The target was a STAS-like domain-containing protein from Xanthomonas.

Target sequence: MLTQTMKSTMFNVAKSFSRFPGGRRKDHGQFSGEEFRNKVTIPLLDSYDHVTFDLSGTVGYSSGFLDEAFGEIGKILGISEAKRRVTILAQDDPEAVETVWLRISEASAESR

Starting nanobody, numbered sequentially along the chain: EVQLVESGGGLVQAGGSLRLSCVASGITVSTSVLAWYRQPPGNERDWVATIYKTLIDYADSVKGRFTVSRDNAKNTLYLQMNSLEPEDTATYYCWDQRREIWGQGTLVTVSS

In silico complex, binder last:
């Protein structure tokens, strides 16, 4: 098989979404995890072979935001494919990285 | 138990000013990520401003007119609203990001 050029992108949450992420659901207010999933997470995974989400530079995240924004990746891809196609960076918040991967793993297991 | 209690809403003429208060208990305002949101009648909640330590930022629609401040001794967050317009009519809510806790809201009505 010839190696195709991989389409990759990076999405910086602080620059391109909000420096001040909201709560879990869109009915709780602007910049929610649900809004992020629907406007960013899913469309980027549909368009690119690999997506880097850079979570650095915000004031931080609720666990509800991270679960809603990223957890469905586990349902869509499963944990093995998610690890291959997704990178999560958070230079100033490594616990956010751990939380995202925990939720992806849990969602992957629930869909089995 | 975390509680946020807003006050200071009321009826004001366009061009006027109003100061909202959010008294917090169960959290420390000086170290929390706190925000003001507003919900115009019949609409979703819109982000107004967030404060975290020395970092403050505002929605474009209110920059230059609204100012967030804190009184750490009273554990209280403030929203000073100047040059009010009818489009600022909304219920204003104080919000704690990490626990996703809302206050009850305070109604601001700006008449032309």
């Amino acid at each position: 098989m010839l190696t195709q050029t991989m389409k990759s992108t990076m999405f910086n949450v602080a620059k391109s979404f909000s420096r001040f992420p909201g709560g879990r659901r869109k009915d709780h207010g602007q910049f929610s995890g649900e809004e992020f999933r629907n406007k960013v997470t899913i469309p980027l995974l549909d368009s690119y072979d690999h997506v880097t989400f850079d979570l650095s530079g915000t004031v931080g995240y609720s666990s509800g935001f991270l679960d809603e924004a990223f957890g469905e990746i586990g349902k869509i891809l499963g944990i093995s494919e998610a690890k291959r196609r997704v990178t999560i960076l958070a230079q100033d918040d490594p616990e956010a990285v751990e939380t995202v991967w925990l939720r992806i793993s849990e969602a992957s297991a629930e869909s089995r | 138990e975390v509680q946020l209690v807003e006050s200071g809403g009321g009826l004001v003429q366009a061009g006027g000013s109003l100061r909202l208060s959010c008294v917090a208990s169960g959290i420390t305002v000086s170290t929390s990520v706190l925000a003001w949101y507003r919900q115009p009648p019949g609409n979703e909640r819109d982000w107004v401003a967030t404060i975290y330590k020395t970092l403050i930022d505002y929605a474009d629609s209110v920059k230059g007119r609204f100012t967030v401040s804190r009184d750490n001794a009273k554990n209280t967050l403030y929203l000073q609203m100047n040059s009010l317009e009818p489009e600022d009519t909304a219920t204003y809510y104080c919000w704690d990001q990490r626990r996703e806790i809302w206050g009850q809201g305070t109604l601001v009505t700006v008449s032309s």

All structures and binding outcomes described here were computed, and none was measured.

## Variant 1: T31S/L55E/D57G

In the starting nanobody, CDR1 residue T31 made no consistent contact, while in CDR2, L55 lay against target R19 and F20, and D57 against F20. T31S/L55E/D57G ranked far higher and became the running best. E55 formed a salt bridge with target R19, G57 only grazed F20, and binder R45 gained contact with target H28. Pairing the arginine and removing a carboxylate from beside an aromatic ring may both have helped, although this variant could not separate the effects.

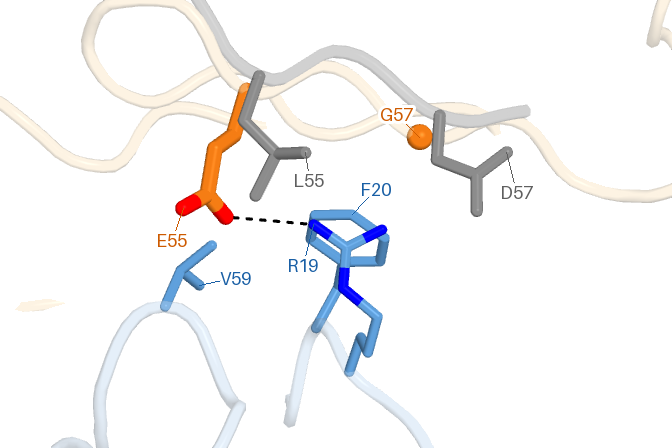
L55E and D57G near target R19, F20 and V59, with old side chains gray, new ones orange and target residues blue. In every panel, a dashed line is a polar contact in that particular model; some don't hold up in repeat predictions, and the text doesn't count them.

## Variant 2: E55W

E55W replaced the glutamate paired with target R19. The mutation was predicted to be neutral and was not retained. W55 rested against target R19, G57, T58 and V59, while binder R98 gained a hydrogen bond to the V59 backbone and contact with target G60. These additions may have offset the lost salt bridge.

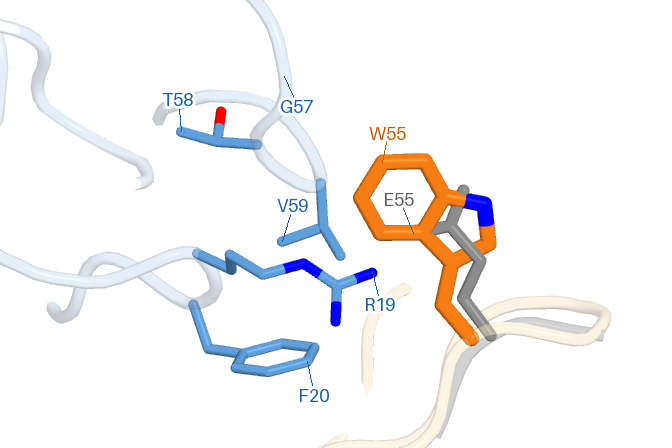
E55W with target R19, F20 and G57 to V59.

## Variant 3: T50L

T50L enlarged a CDR2 side chain that sat against target F20. The variant ranked far lower than the running best. It could not be placed reliably on the target, so crowding of F20 by leucine remained only a possible explanation.

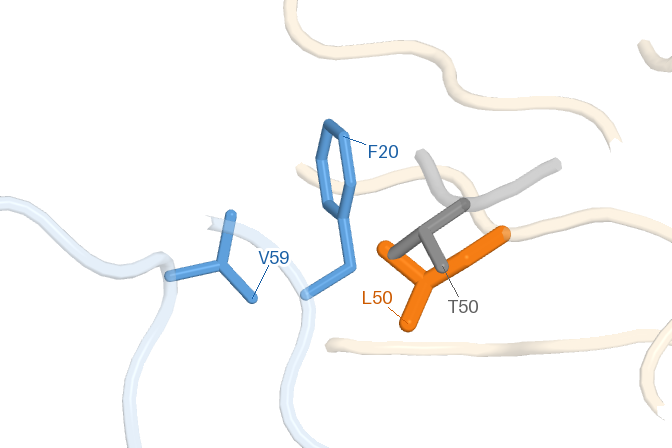
T50L beside target F20 and V59.

## Variant 4: T50A

T50A shortened the same threonine next to target F20. The ranking was essentially unchanged, and the running best stood. Alanine still contacted F20, suggesting that the threonine hydroxyl contributed little.

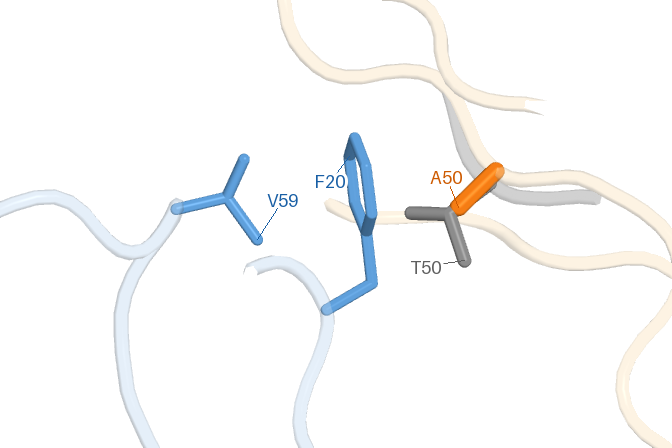
T50A beside target F20 and V59.

## Variant 5: G57D

G57D restored the starting aspartate where glycine had scarcely reached target F20. This reversion was predicted to be strongly deleterious. D57 again met the ring, probably at a cost in crowding or in stripping water from its charge. The result pointed to D57G as an important part of the first improvement.

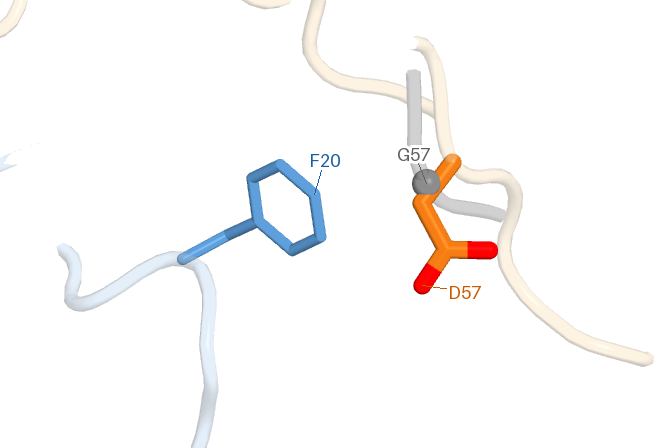
Binder mutation G57D beside target F20.

## Variant 6: T50G

T50G removed altogether the side chain that leaned on target F20. The variant outperformed the running best in silico and replaced it. G50 had only marginal contact with F20, so no new interaction explained the gain. Glycine may have given the ring more room to settle against the nanobody.

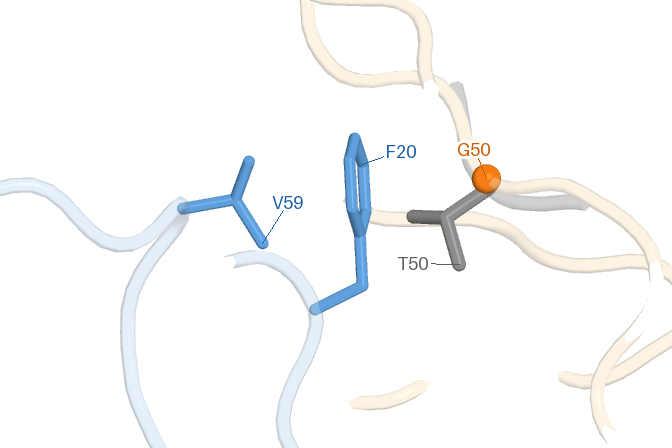
T50G beside target F20 and V59.

## Variant 7: I51V/Y52N/I56F

I51V/Y52N/I56F altered CDR2, where Y52 contacted target V59, I51 skimmed target F20, and I56 skimmed both R19 and F20. The combination was a poorer predicted binder and was dropped. All three replacements kept the same partners, leaving the decline unexplained by contacts, although polar asparagine may have suited valine less well than an aromatic ring did.

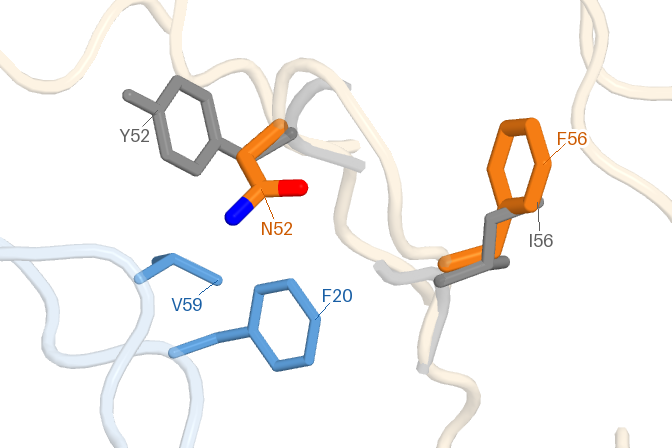
Y52N and I56F with target F20 and V59.

## Variant 8: Y52F

Y52F removed the hydroxyl from the tyrosine lying on target V59. It ranked level with the running best, which kept Y52. Phenylalanine preserved the contact, suggesting that the ring was sufficient against this nonpolar residue.

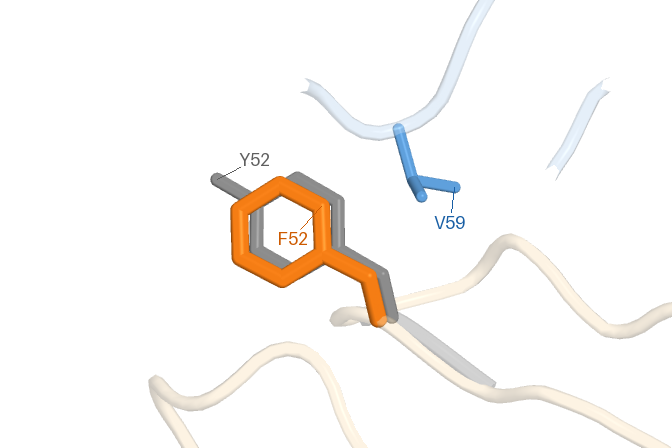
Y52F beside target V59.

## Variant 9: G50I/Q97Y/E100Q

G50I/Q97Y/E100Q changed the glycine near target F20 and two CDR3 residues. Q97 had donated or accepted hydrogen bonds at the target backbone of P21 and G60 and lain against Y61. E100 had contacted target G23 and S62, with hydrogen bonds to S62 and the R24 backbone. The variant underperformed severely in silico. No dependable pose emerged, and either bulk at position 50 or disruption of the CDR3 hydrogen bonds could have been responsible.

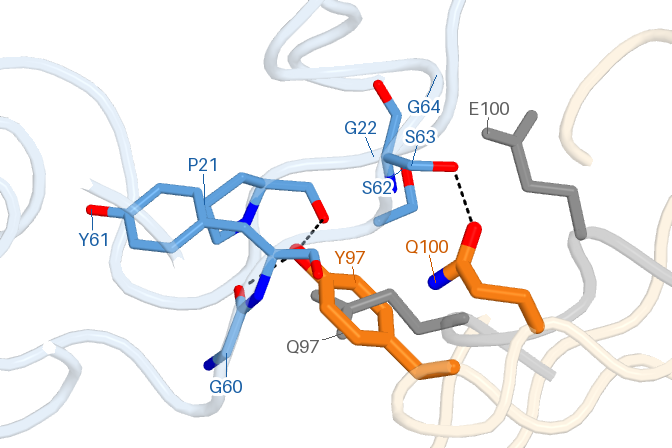
Q97Y and E100Q with target P21, G22 and G60 to G64.

## Variant 10: G50T/E55L/Q97N

G50T/E55L/Q97N replaced the glycine near target F20, the glutamate paired with target R19 and the glutamine bridging target P21 and G60. It ranked lower than the running best. T50 and L55 resumed their starting contacts, but N97 made neither of the glutamine's hydrogen bonds, plausibly because it was too short. The framework contacts also shifted: binder Y37 and R45 lost their bonds to target Q30, and R45 bonded to the backbone of target D27 and G29 instead. The decline could not be assigned to one mutation.

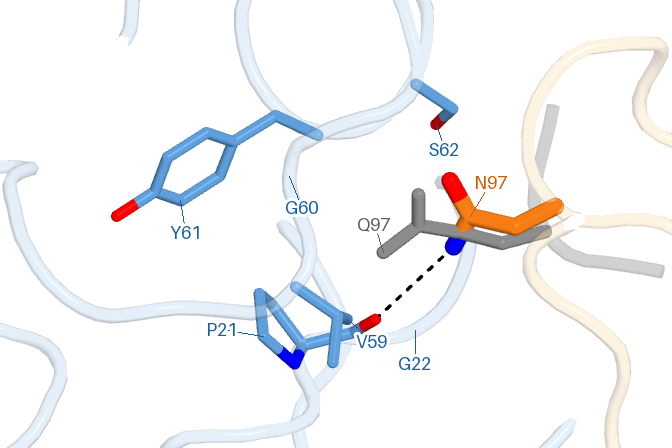
Q97N with target P21, G22 and V59 to S62.

## Variant 11: I56T

I56T put a polar residue at a position only loosely in touch with target R19 and F20. Predicted binding stayed about the same, and I56 was kept. T56 hydrogen-bonded to R19 through its own backbone, so the side chain itself seemed to matter little.

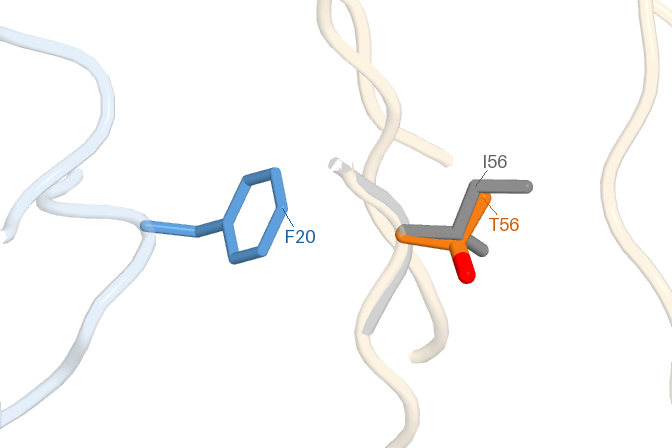
I56T near target F20.

## Variant 12: G50T/I56T/Q97N

G50T/I56T/Q97N altered two residues at the margin of target F20, along with the glutamine bonded to target P21 and G60. The result was a much poorer predicted binder. T50 met F20, T56 remained peripheral, and N97 kept only the P21 bond. Binder Y37 also lost its bond to target Q30, and binder E100 its contact with target G23. Since I56T alone had been neutral, the other two mutations were the likelier causes.

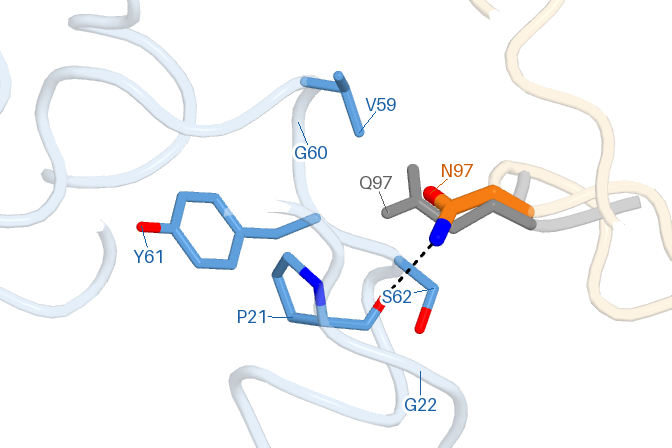
Q97N among target P21, G22 and V59 to S62.

## Variant 13: G50T/G57D/Q97N

G50T/G57D/Q97N restored side chains to both glycines bordering target F20 and shortened the glutamine that reached target P21 and G60. It ranked far below the running best. Its binding pose was too uncertain to interpret, but the earlier G57D result suggested that the aspartate could account for much of the loss.

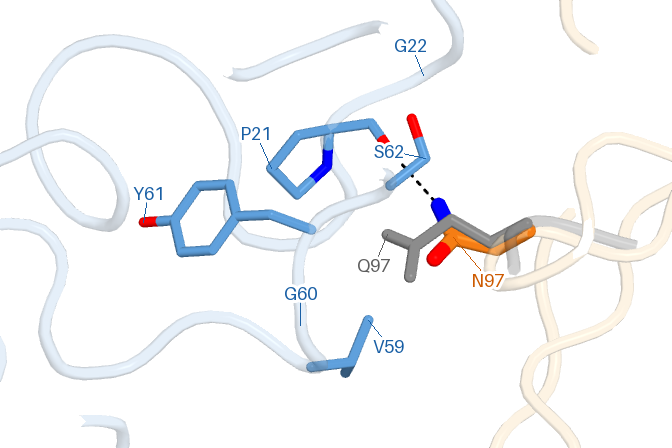
Q97N shown with target P21, G22 and V59 to S62.

## Variant 14: I51F/Y52N/E55R

I51F/Y52N/E55R changed residues that had, respectively, brushed F20, rested on V59 and paired with R19 of the target. Together the mutations were predicted to be deleterious. F51 and N52 kept their predecessors' contacts, whereas R55 exchanged the salt bridge for hydrogen bonds to the backbone of target G57 and T58 and contact with V59. Repulsion from R19 may have contributed, as may Y52N, which this variant shared with variant 7.

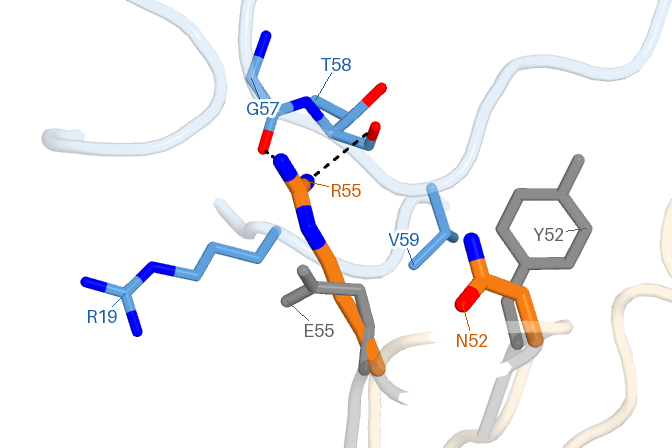
E55R and Y52N with target R19 and G57 to V59.

## Variant 15: G57P

G57P introduced proline where the binder had only brushed target R19 and F20. The variant underperformed in silico by a wide margin. P57 pressed against F20, as binder V33 and Y52 now did too. As with aspartate, added contact accompanied a worse result, suggesting that this site needed the small size or backbone freedom of glycine.

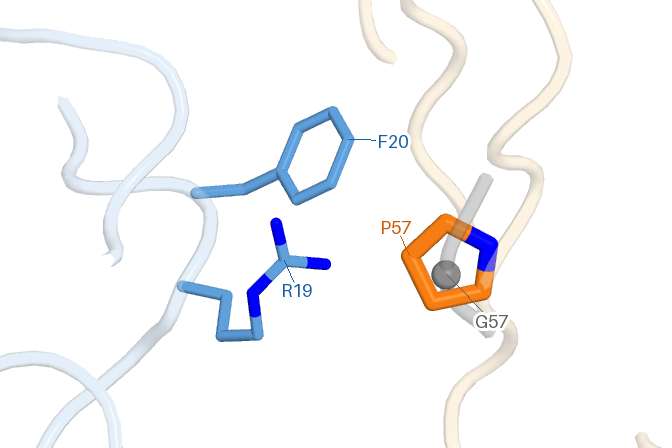
Binder mutation G57P beside target R19 and F20.

## Variant 16: Y52V/W95N/E100Y

Y52V/W95N/E100Y replaced the tyrosine on target V59, the CDR3 tryptophan covering target G22 and G23, and the glutamate bonded to target R24 and S62. This was a far poorer predicted binder, for which no reliable complex was obtained. Glycines expose flat backbone that suits an indole ring, so losing W95 may have been costly, but its effect was not isolated.

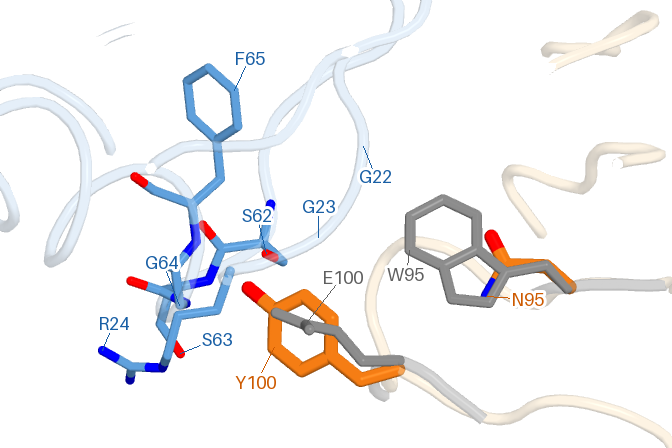
E100Y and W95N, superimposed on the earlier design's pose, with target G22 to R24 and S62 to F65.

## Variant 17: Q97I

Q97I exchanged the glutamine engaging target P21, G60 and Y61 for a branched hydrophobic residue. The mutation was predicted to be highly deleterious. I97 retained the Y61 contact but neither hydrogen bond. Binder W95 lost target G22, and binder E100 lost target G23 and R24 while gaining a bond to the G64 backbone. The glutamine amide therefore appeared to hold CDR3 in register across both target loops.

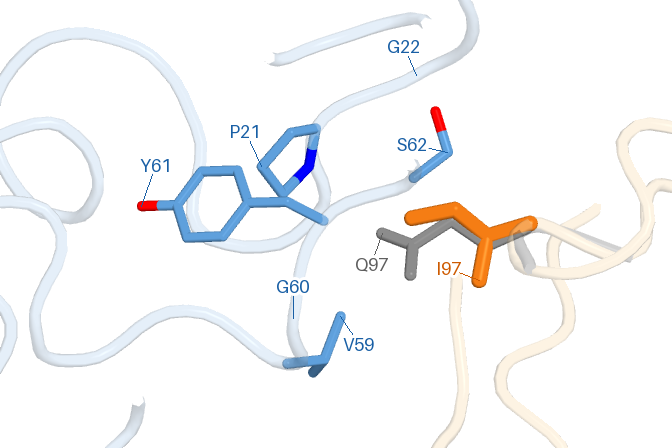
Q97I with target P21, G22 and V59 to S62.

## Variant 18: G50T/E55L/E100T

G50T/E55L/E100T replaced the glycine near target F20 and two glutamates, one paired with target R19 and the other bonded to target R24 and S62. It ranked much lower than the running best. T50 contacted F20, but L55 only grazed target R19 and V59, T100 hardly reached S62, and binder Y37 no longer lay against target Q30. Losing the E100 hydrogen bonds probably added to the cost of the reversions, although E100T was not tested alone.

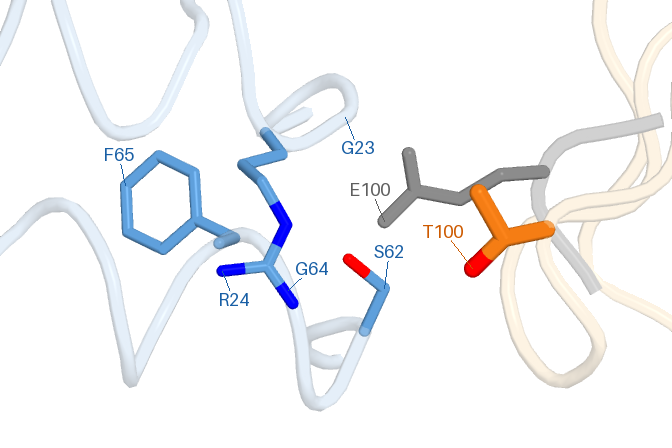
E100T with target G23, R24, S62, G64 and F65.

## The final design and the target's preferences

The best design overall was variant 6, which carried T31S/T50G/L55E/D57G. It ranked far higher than the starting nanobody, and its interface was predicted with confidence.

Final sequence: EVQLVESGGGLVQAGGSLRLSCVASGITVSSSVLAWYRQPPGNERDWVAGIYKTEIGYADSVKGRFTVSRDNAKNTLYLQMNSLEPEDTATYYCWDQRREIWGQGTLVTVSS

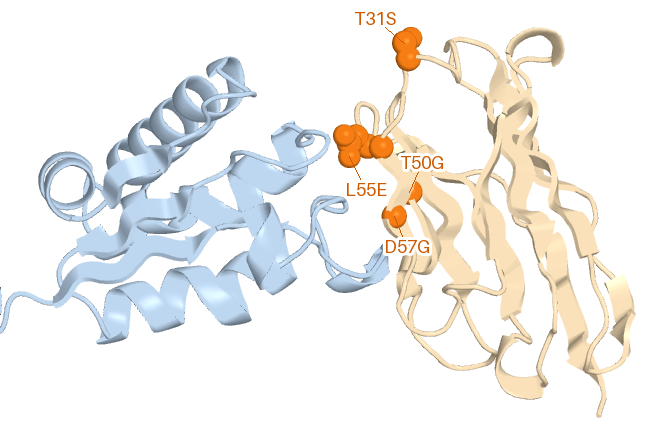
The final complex, with the target pale blue, the binder pale orange and side chains that differ from the start as orange spheres.

In the model, the nanobody mainly engaged the target segments R19 to F31 and V59 to S62. Its framework residues Y37, R45, W47 and W102 held target H28 to F31, W47 also met target F20, and binder E44 paired with target K26. None of these framework positions was varied. In CDR3, the predictions favored glutamine at position 97, whose amide reached the backbone of both target loops. They also supported keeping the flat ring of W95 and the carboxylate of E100, though only through combined mutations.

In CDR2, the predictions favored leaving room for target F20, with glycine at binder positions 50 and 57. Either tyrosine or phenylalanine served at position 52, and either glutamate or tryptophan at position 55. The changes they most clearly disfavored were a bulky residue at 50, aspartate or proline at 57, and a hydrophobic replacement for the amide at 97.